# An antibody Fv against a Methanosarcina DUF2283 protein

Our target is a DUF2283 domain-containing protein from Methanosarcina.

Target sequence: MQKGDRKQMSDFKREINLWNYDAETDILFFRDNRIKYHSSILLGDLIVELDETETPMGMELLNASVNFRISKTVLRNIKKISAEVDISKEEIKVKMKIFVISRNARIEKVSTAFGINDINLQPVQTAMVY

Starting Fv: VH: QVQLQESGPGLVKPSETLSLTCTVSGFSVSSYSWHWVRQAPGKGLEWLGVIFRTGKTYYNTPFTSRLTISVDTSKNQFSLKLSSVTAADTAVYYCARSYHNVFDHWGQGTLVTVSS VL: EIVLTQSPDFQSVTPKEKVTITCRASQSVGLYLHWYQQKPDQSPKLLIKHASTLESGIPSRFSGSGSGTDFTLTINSLEAEDAATYYCQQFQGRQWTFGQGTKLEIK

Computed backbone of the complex, before any changes:
Amino acid sequence: MQKGDRKQMSDFKREINLWNYDAETDILFFRDNRIKYHSSILLGDLIVELDETETPMGMELLNASVNFRISKTVLRNIKKISAEVDISKEEIKVKMKIFVISRNARIEKVSTAFGINDINLQPVQTAMVY
Amino acid sequence: QVQLQESGPGLVKPSETLSLTCTVSGFSVSSYSWHWVRQAPGKGLEWLGVIFRTGKTYYNTPFTSRLTISVDTSKNQFSLKLSSVTAADTAVYYCARSYHNVFDHWGQGTLVTVSS
Amino acid sequence: EIVLTQSPDFQSVTPKEKVTITCRASQSVGLYLHWYQQKPDQSPKLLIKHASTLESGIPSRFSGSGSGTDFTLTINSLEAEDAATYYCQQFQGRQWTFGQGTKLEIK
């Protein structure tokens, strides 16, 4: 990704290559499994996985059907997943988007998560796309 | 090791400004988020506000017109000013650090009495 | 905006009994629900974070459960030193709020 090569305004774009939805637990999981996991942060029902540079590399969303306001059956048929993680000095905001097919219609669902950056993560914007 | 100590006058007259300072030891005040929490005698805990390492503040809604939280990096301190106090502001005042969204370190607390 | 209501307000308890304290949020807080212990004349002390995660150094007789709106703090086999007031606390939307507290006294 190229936006003038400034680190303070760096955008990371990660290609997600692994995802799973478990209807028994209602957990949606996705990550780039080529990157070594280091640590996690909790944002309500969302767990954001970080690599050793504290850059987002995966996610686990609890209560996924509730958070996306869609049935578990439809969640089994996800076609696209994307997430945007915006870490500022004060706050952490995540926007997750899924595209699913229900009754022959393509439906986009969005879920958000919010927390505070009280652990001094470096400001960064990271996009994750499946 | 992070340590927090509140200081300031224990007695404040009605209508005046309550002013407290929290001295931080073990880390720079510029490295974390800092909160004020109070507890009226015999009552529960009440969150007042937070200041972030950037200087940005969020205040509990009832206090937005009276409360100021600030940082003095040269003294490694953060402060509370609560204007126009009444007897209802009599409380033990605590400073606290948040970390991973919880209050993991607290000062000892200091009693402030609002009385003529 | 979000109100946390604890139950009971007060309970007199016998050592070695199991004690359950509840906290109900007026709106869902997800897992952003935490428990603190405050002994007489002391500062609050973090017990449980994010509904069920025990803070380092806290005895295993303490546990937490729940998500969303209904949360429980459990003390298995109460000890005399557990006489204290217990507060739940939530964070959402730039607001930190506490429940009204539950006071436990030893018989």

Every structure and binding verdict here comes from computation, not experiment.

## The heavy-chain CDR3 loop

Round one takes H:His100 to Asn and H:Asn101 to Gln (H: and L: mark the antibody's heavy and light chains, each numbered sequentially). If these swaps are made, binding is predicted to be poorer. Both original residues hydrogen-bond through their backbones to target Asp118, and the histidine rests against target Ile119. The variant cannot be placed reliably, so we cannot say which swap hurts. The starting design remains the parent, our best so far.

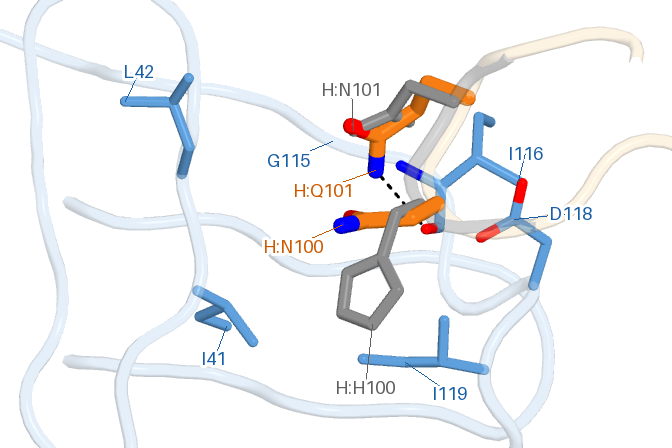
H:His100 to Asn and H:Asn101 to Gln near target Asp118 and Ile119, with old side chains gray, new ones orange and target residues blue. Only one of the repeated predictions is pictured each time, with dashes for its possible hydrogen bonds; the discussion ignores those that don't recur across predictions.

Round two takes H:Tyr99 to Gly and H:Asn101 to Ser. This variant is one to drop, with far worse predicted binding. The tyrosine lies against target Ile119, and glycine removes that ring while probably loosening the loop. That is only an inference, since two residues change and the variant's position is uncertain.

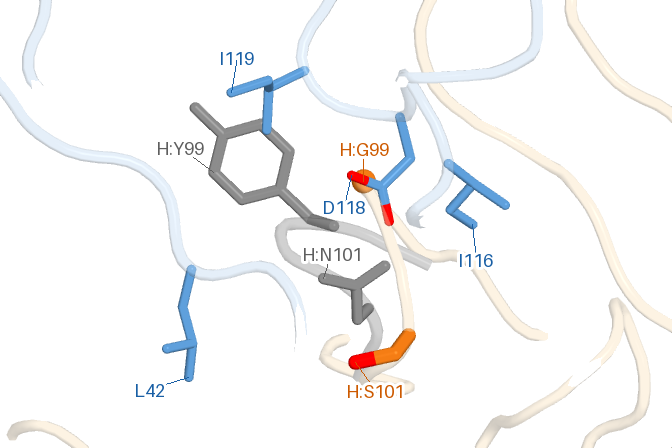
H:Tyr99 to Gly and H:Asn101 to Ser, overlaid on the parent's pose, near target Asp118 and Ile119.

## Light-chain CDR1 and heavy-chain CDR2

In round three, under L:Leu31 to Phe, modelled binding is severely impaired. The leucine nestles against target Leu42 and Leu62. Phenylalanine is also hydrophobic, but its rigid ring may be too bulky here, though we have no trustworthy complex to check.

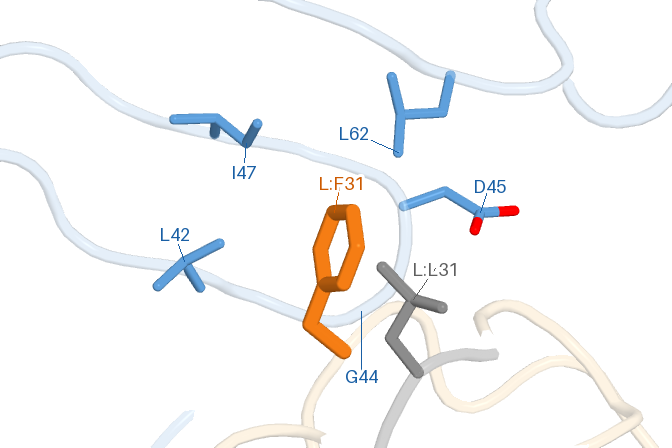
L:Leu31 to Phe beside target Leu42, Gly44 and Leu62.

Round four swaps H:Phe52 to Leu, which is expected to leave an about equally good binder. Either side chain touches target Glu90 and Ile116, so the aromatic ring seems dispensable. The parent stays as it is.

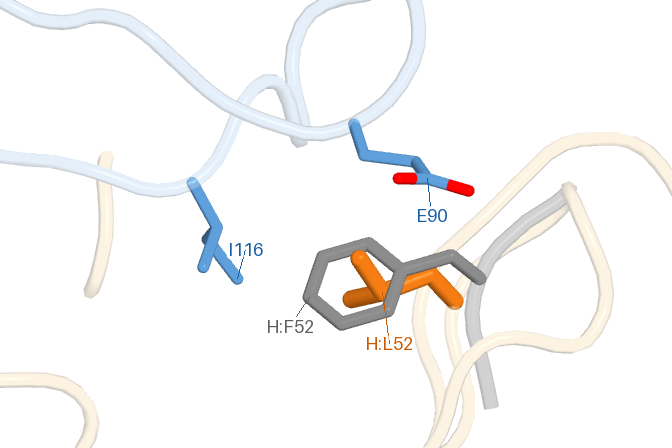
H:Phe52 to Leu beside target Glu90 and Ile116.

## Around target Glu90 and Asp118

Round five combines H:Phe52 to Leu with H:Asn101 to Gln. If both are made, binding is predicted to be better, and this becomes the parent. Glutamine keeps the backbone bond to target Asp118 and, being one carbon longer, also reaches target Gly115 and hydrogen-bonds to the backbone of target Ile116. Some light-chain packing on target Leu42 and Ile116 is lost. Since the leucine alone is neutral, the glutamine probably supplies the gain, at least in this pairing.

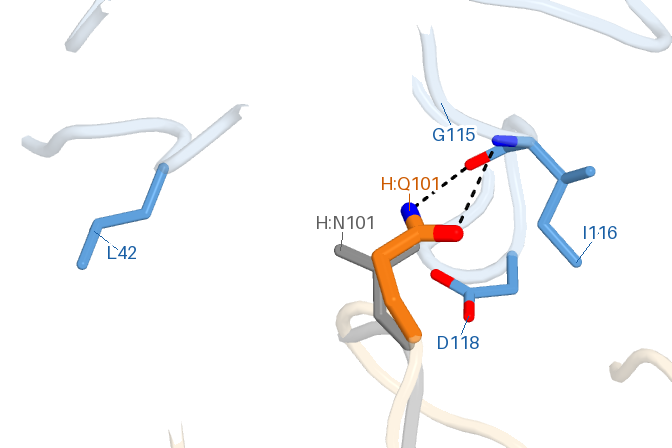
H:Asn101 to Gln beside target Gly115, Ile116 and Asp118.

Round six takes H:Tyr99 to Gly and H:His100 to Tyr. This variant is dropped, as it is computed to bind worse. The new tyrosine keeps the histidine's contacts, but the glycine only grazes target Asp118 and Ile119, giving up a backbone bond and packing. That points toward the glycine without isolating it.

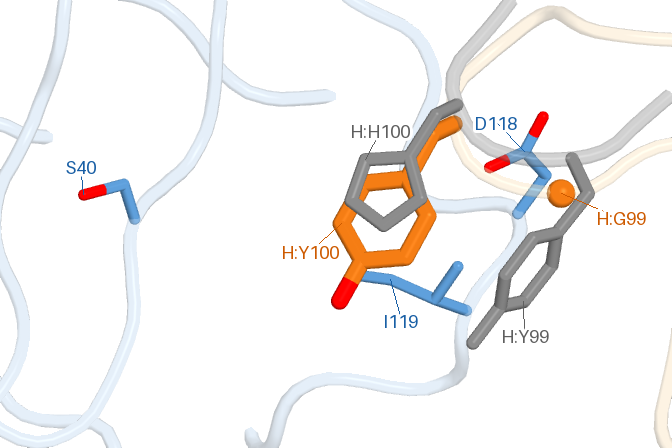
H:Tyr99 to Gly and H:His100 to Tyr near target Asp118 and Ile119.

In round seven, under H:Thr54 to Lys, predicted binding is impaired. Threonine sits against target Lys89 and Glu90, hydrogen-bonding to the glutamate. With lysine, the loop bonds to that glutamate through its backbone, but a positive charge lands near target Lys89, and L:Arg94 loses its salt bridge to target Glu91. Either could contribute.

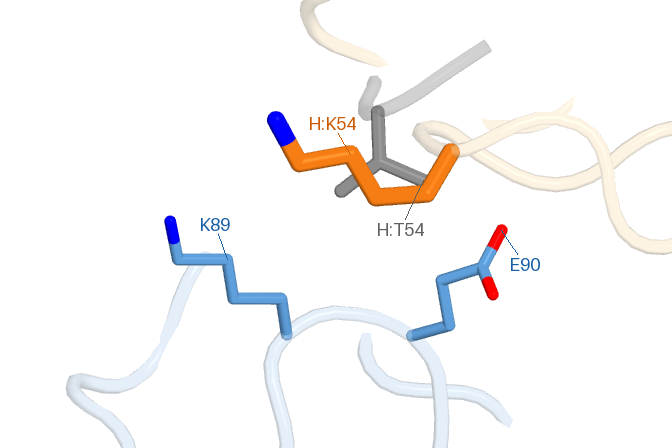
H:Thr54 to Lys beside target Lys89 and Glu90.

Round eight swaps H:Tyr99 to Trp and L:Arg94 to Glu, which is expected to leave a much weaker binder. Tryptophan preserves the tyrosine's contacts. Glutamate still touches target Phe114 but forfeits the salt bridge to target Glu91, which pairs with H:Lys56 instead. Charge reversal near an acidic residue is a plausible cause, although the larger ring may share the blame.

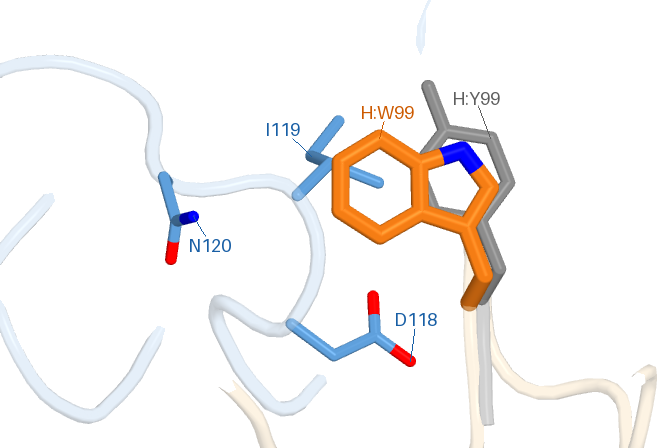
H:Tyr99 to Trp beside target Asp118, Ile119 and Asn120.

In round nine, if we take H:His100 to Asn alone, binding is predicted to be poorer. Asparagine retains the backbone bond to target Asp118 and the contact with target Ile119, so the local contacts do not explain the loss. Further away, L:Tyr32 shifts its hydrogen bond from the backbone of target Phe114 to that of target Leu42.

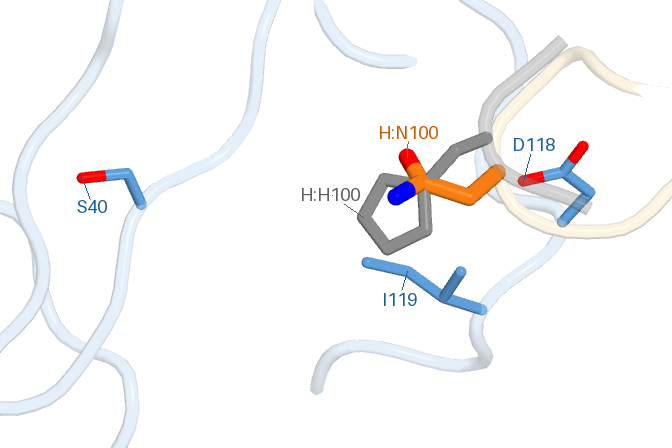
H:His100 to Asn near target Ser40, Asp118 and Ile119.

Round ten's variant, H:Tyr99 to Pro, is discarded, with far worse modelled binding and no dependable placement. Proline lacks both the aromatic ring that meets target Ile119 and a backbone NH, and it may distort the stretch of loop that bonds to target Asp118.

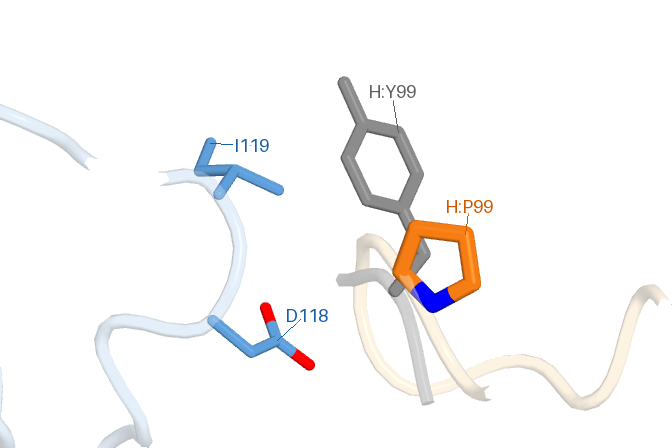
H:Tyr99 to Pro near target Asp118 and Ile119.

## The light-chain loops and heavy-chain CDR2

In round eleven, under L:Gln92 to Ser, predicted binding is improved, giving us a new parent. Neither residue makes lasting contact with the target, so the effect looks indirect. H:Gln101 and L:Phe91 now press against target Ile116, and L:Leu31 regains target Leu42, while L:Tyr32 loses a bond to the backbone of target Gly44. Perhaps the smaller side chain lets its neighbours settle.

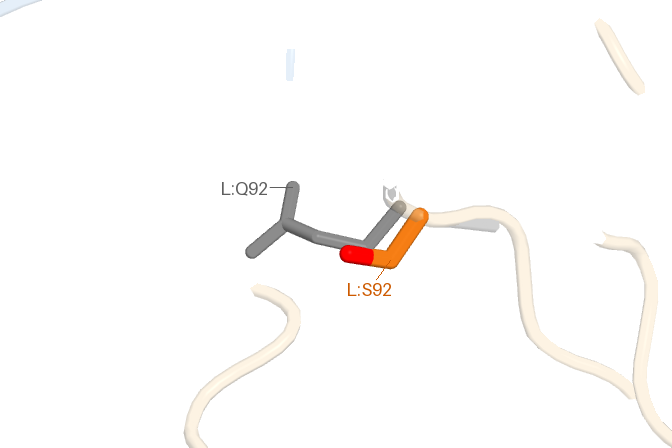
L:Gln92 to Ser, with no target residue close enough to draw.

Round twelve swaps H:Thr54 to Lys on this parent, which is expected to leave a far weaker binder. Again, backbone bonds replace threonine's hydrogen bond to target Glu90, and H:Lys56 stops packing against that residue. This time there is no close approach of like charges or lost salt bridge, so disturbed contact around target Glu90 better fits both results.

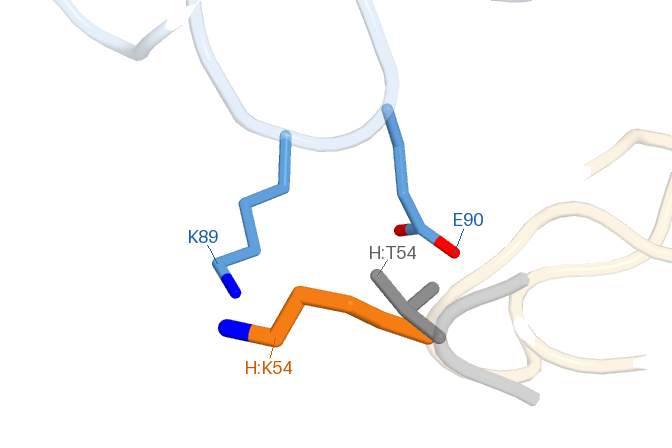
H:Thr54 to Lys next to target Lys89 and Glu90.

In round thirteen, if we take L:Tyr32 to Glu, binding is predicted to be better, and the swap is carried forward. Tyrosine covers target Leu42, Leu43 and Gly44 and bonds to the backbone of target Phe114. Glutamate keeps only the packing on target Leu42 and bonds to the backbone of target Gly44. A carboxylate is a good partner for a backbone NH, which may outweigh the lost packing.

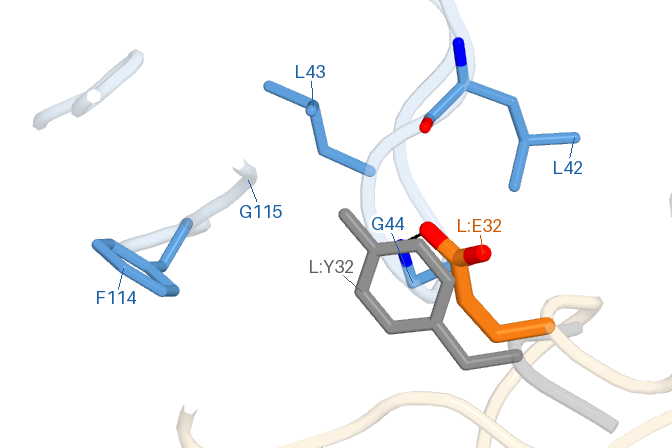
L:Tyr32 to Glu near target Leu42, Gly44 and Phe114.

Round fourteen's variant, L:Leu31 to Asn, is set aside, as it is computed to bind far worse. Leucine contacts target Leu42 and Leu62 while its backbone pairs with that of target Gly44. Asparagine merely brushes this surface. Its size is similar, so its polarity is the likely mismatch.

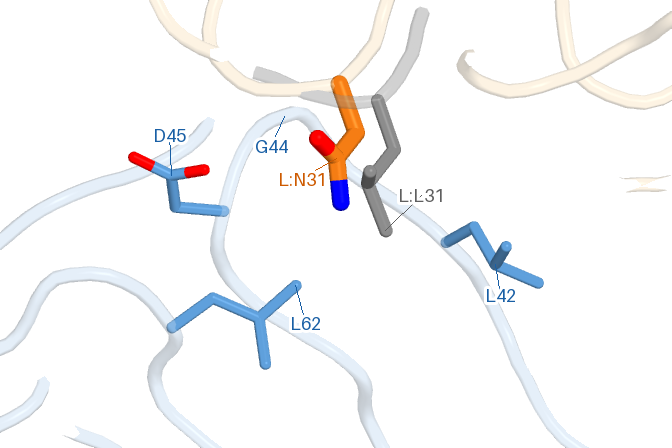
L:Leu31 to Asn near target Leu42, Gly44 and Leu62.

## The whole interface

Our best design comes from round thirteen and carries H:Phe52 to Leu, H:Asn101 to Gln, L:Tyr32 to Glu and L:Gln92 to Ser. It is predicted to bind far better than the start, with a confidently modelled interface.

Its sequence: VH: QVQLQESGPGLVKPSETLSLTCTVSGFSVSSYSWHWVRQAPGKGLEWLGVILRTGKTYYNTPFTSRLTISVDTSKNQFSLKLSSVTAADTAVYYCARSYHQVFDHWGQGTLVTVSS VL: EIVLTQSPDFQSVTPKEKVTITCRASQSVGLELHWYQQKPDQSPKLLIKHASTLESGIPSRFSGSGSGTDFTLTINSLEAEDAATYYCQQFSGRQWTFGQGTKLEIK

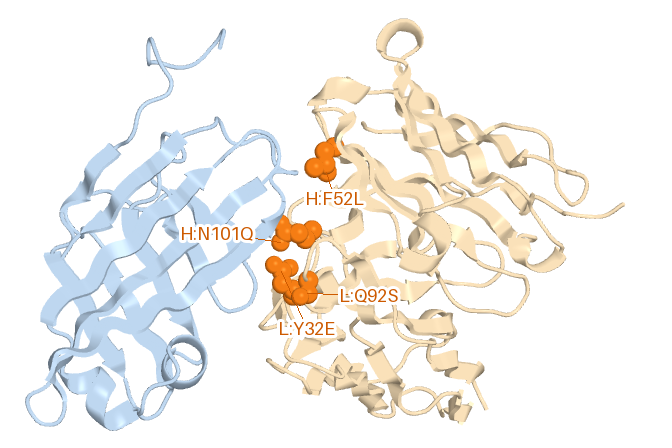
The final complex, with the target pale blue, the antibody pale orange and the changed side chains as orange spheres.

So what does this target want? Along target Asp118 and Ile119, the predictions favor a loop offering backbone hydrogen bonds, with H:Tyr99 and H:His100 supplying rings for packing. They favor the longer amide of H:Gln101, which in the final model reaches the backbone of target Leu42.

At target Leu42 and Leu62, they favor aliphatic L:Leu31, with L:Glu32 beside it as a hydrogen-bond acceptor. Aromatic L:Phe91 and L:Trp96 cover target Ile116, though neither is varied. Around target Glu90 and Glu91, the preferred set is small, polar H:Thr54, positive L:Arg94, and either leucine or phenylalanine at H:52. Just outside the contact surface, serine is favored over glutamine at L:92.

The predictions argue against lysine at H:54, proline at H:99, asparagine at H:100, and phenylalanine or asparagine at L:31. Glycine or tryptophan at H:99 and glutamate at L:94 also deserve caution, though we see them only in paired swaps.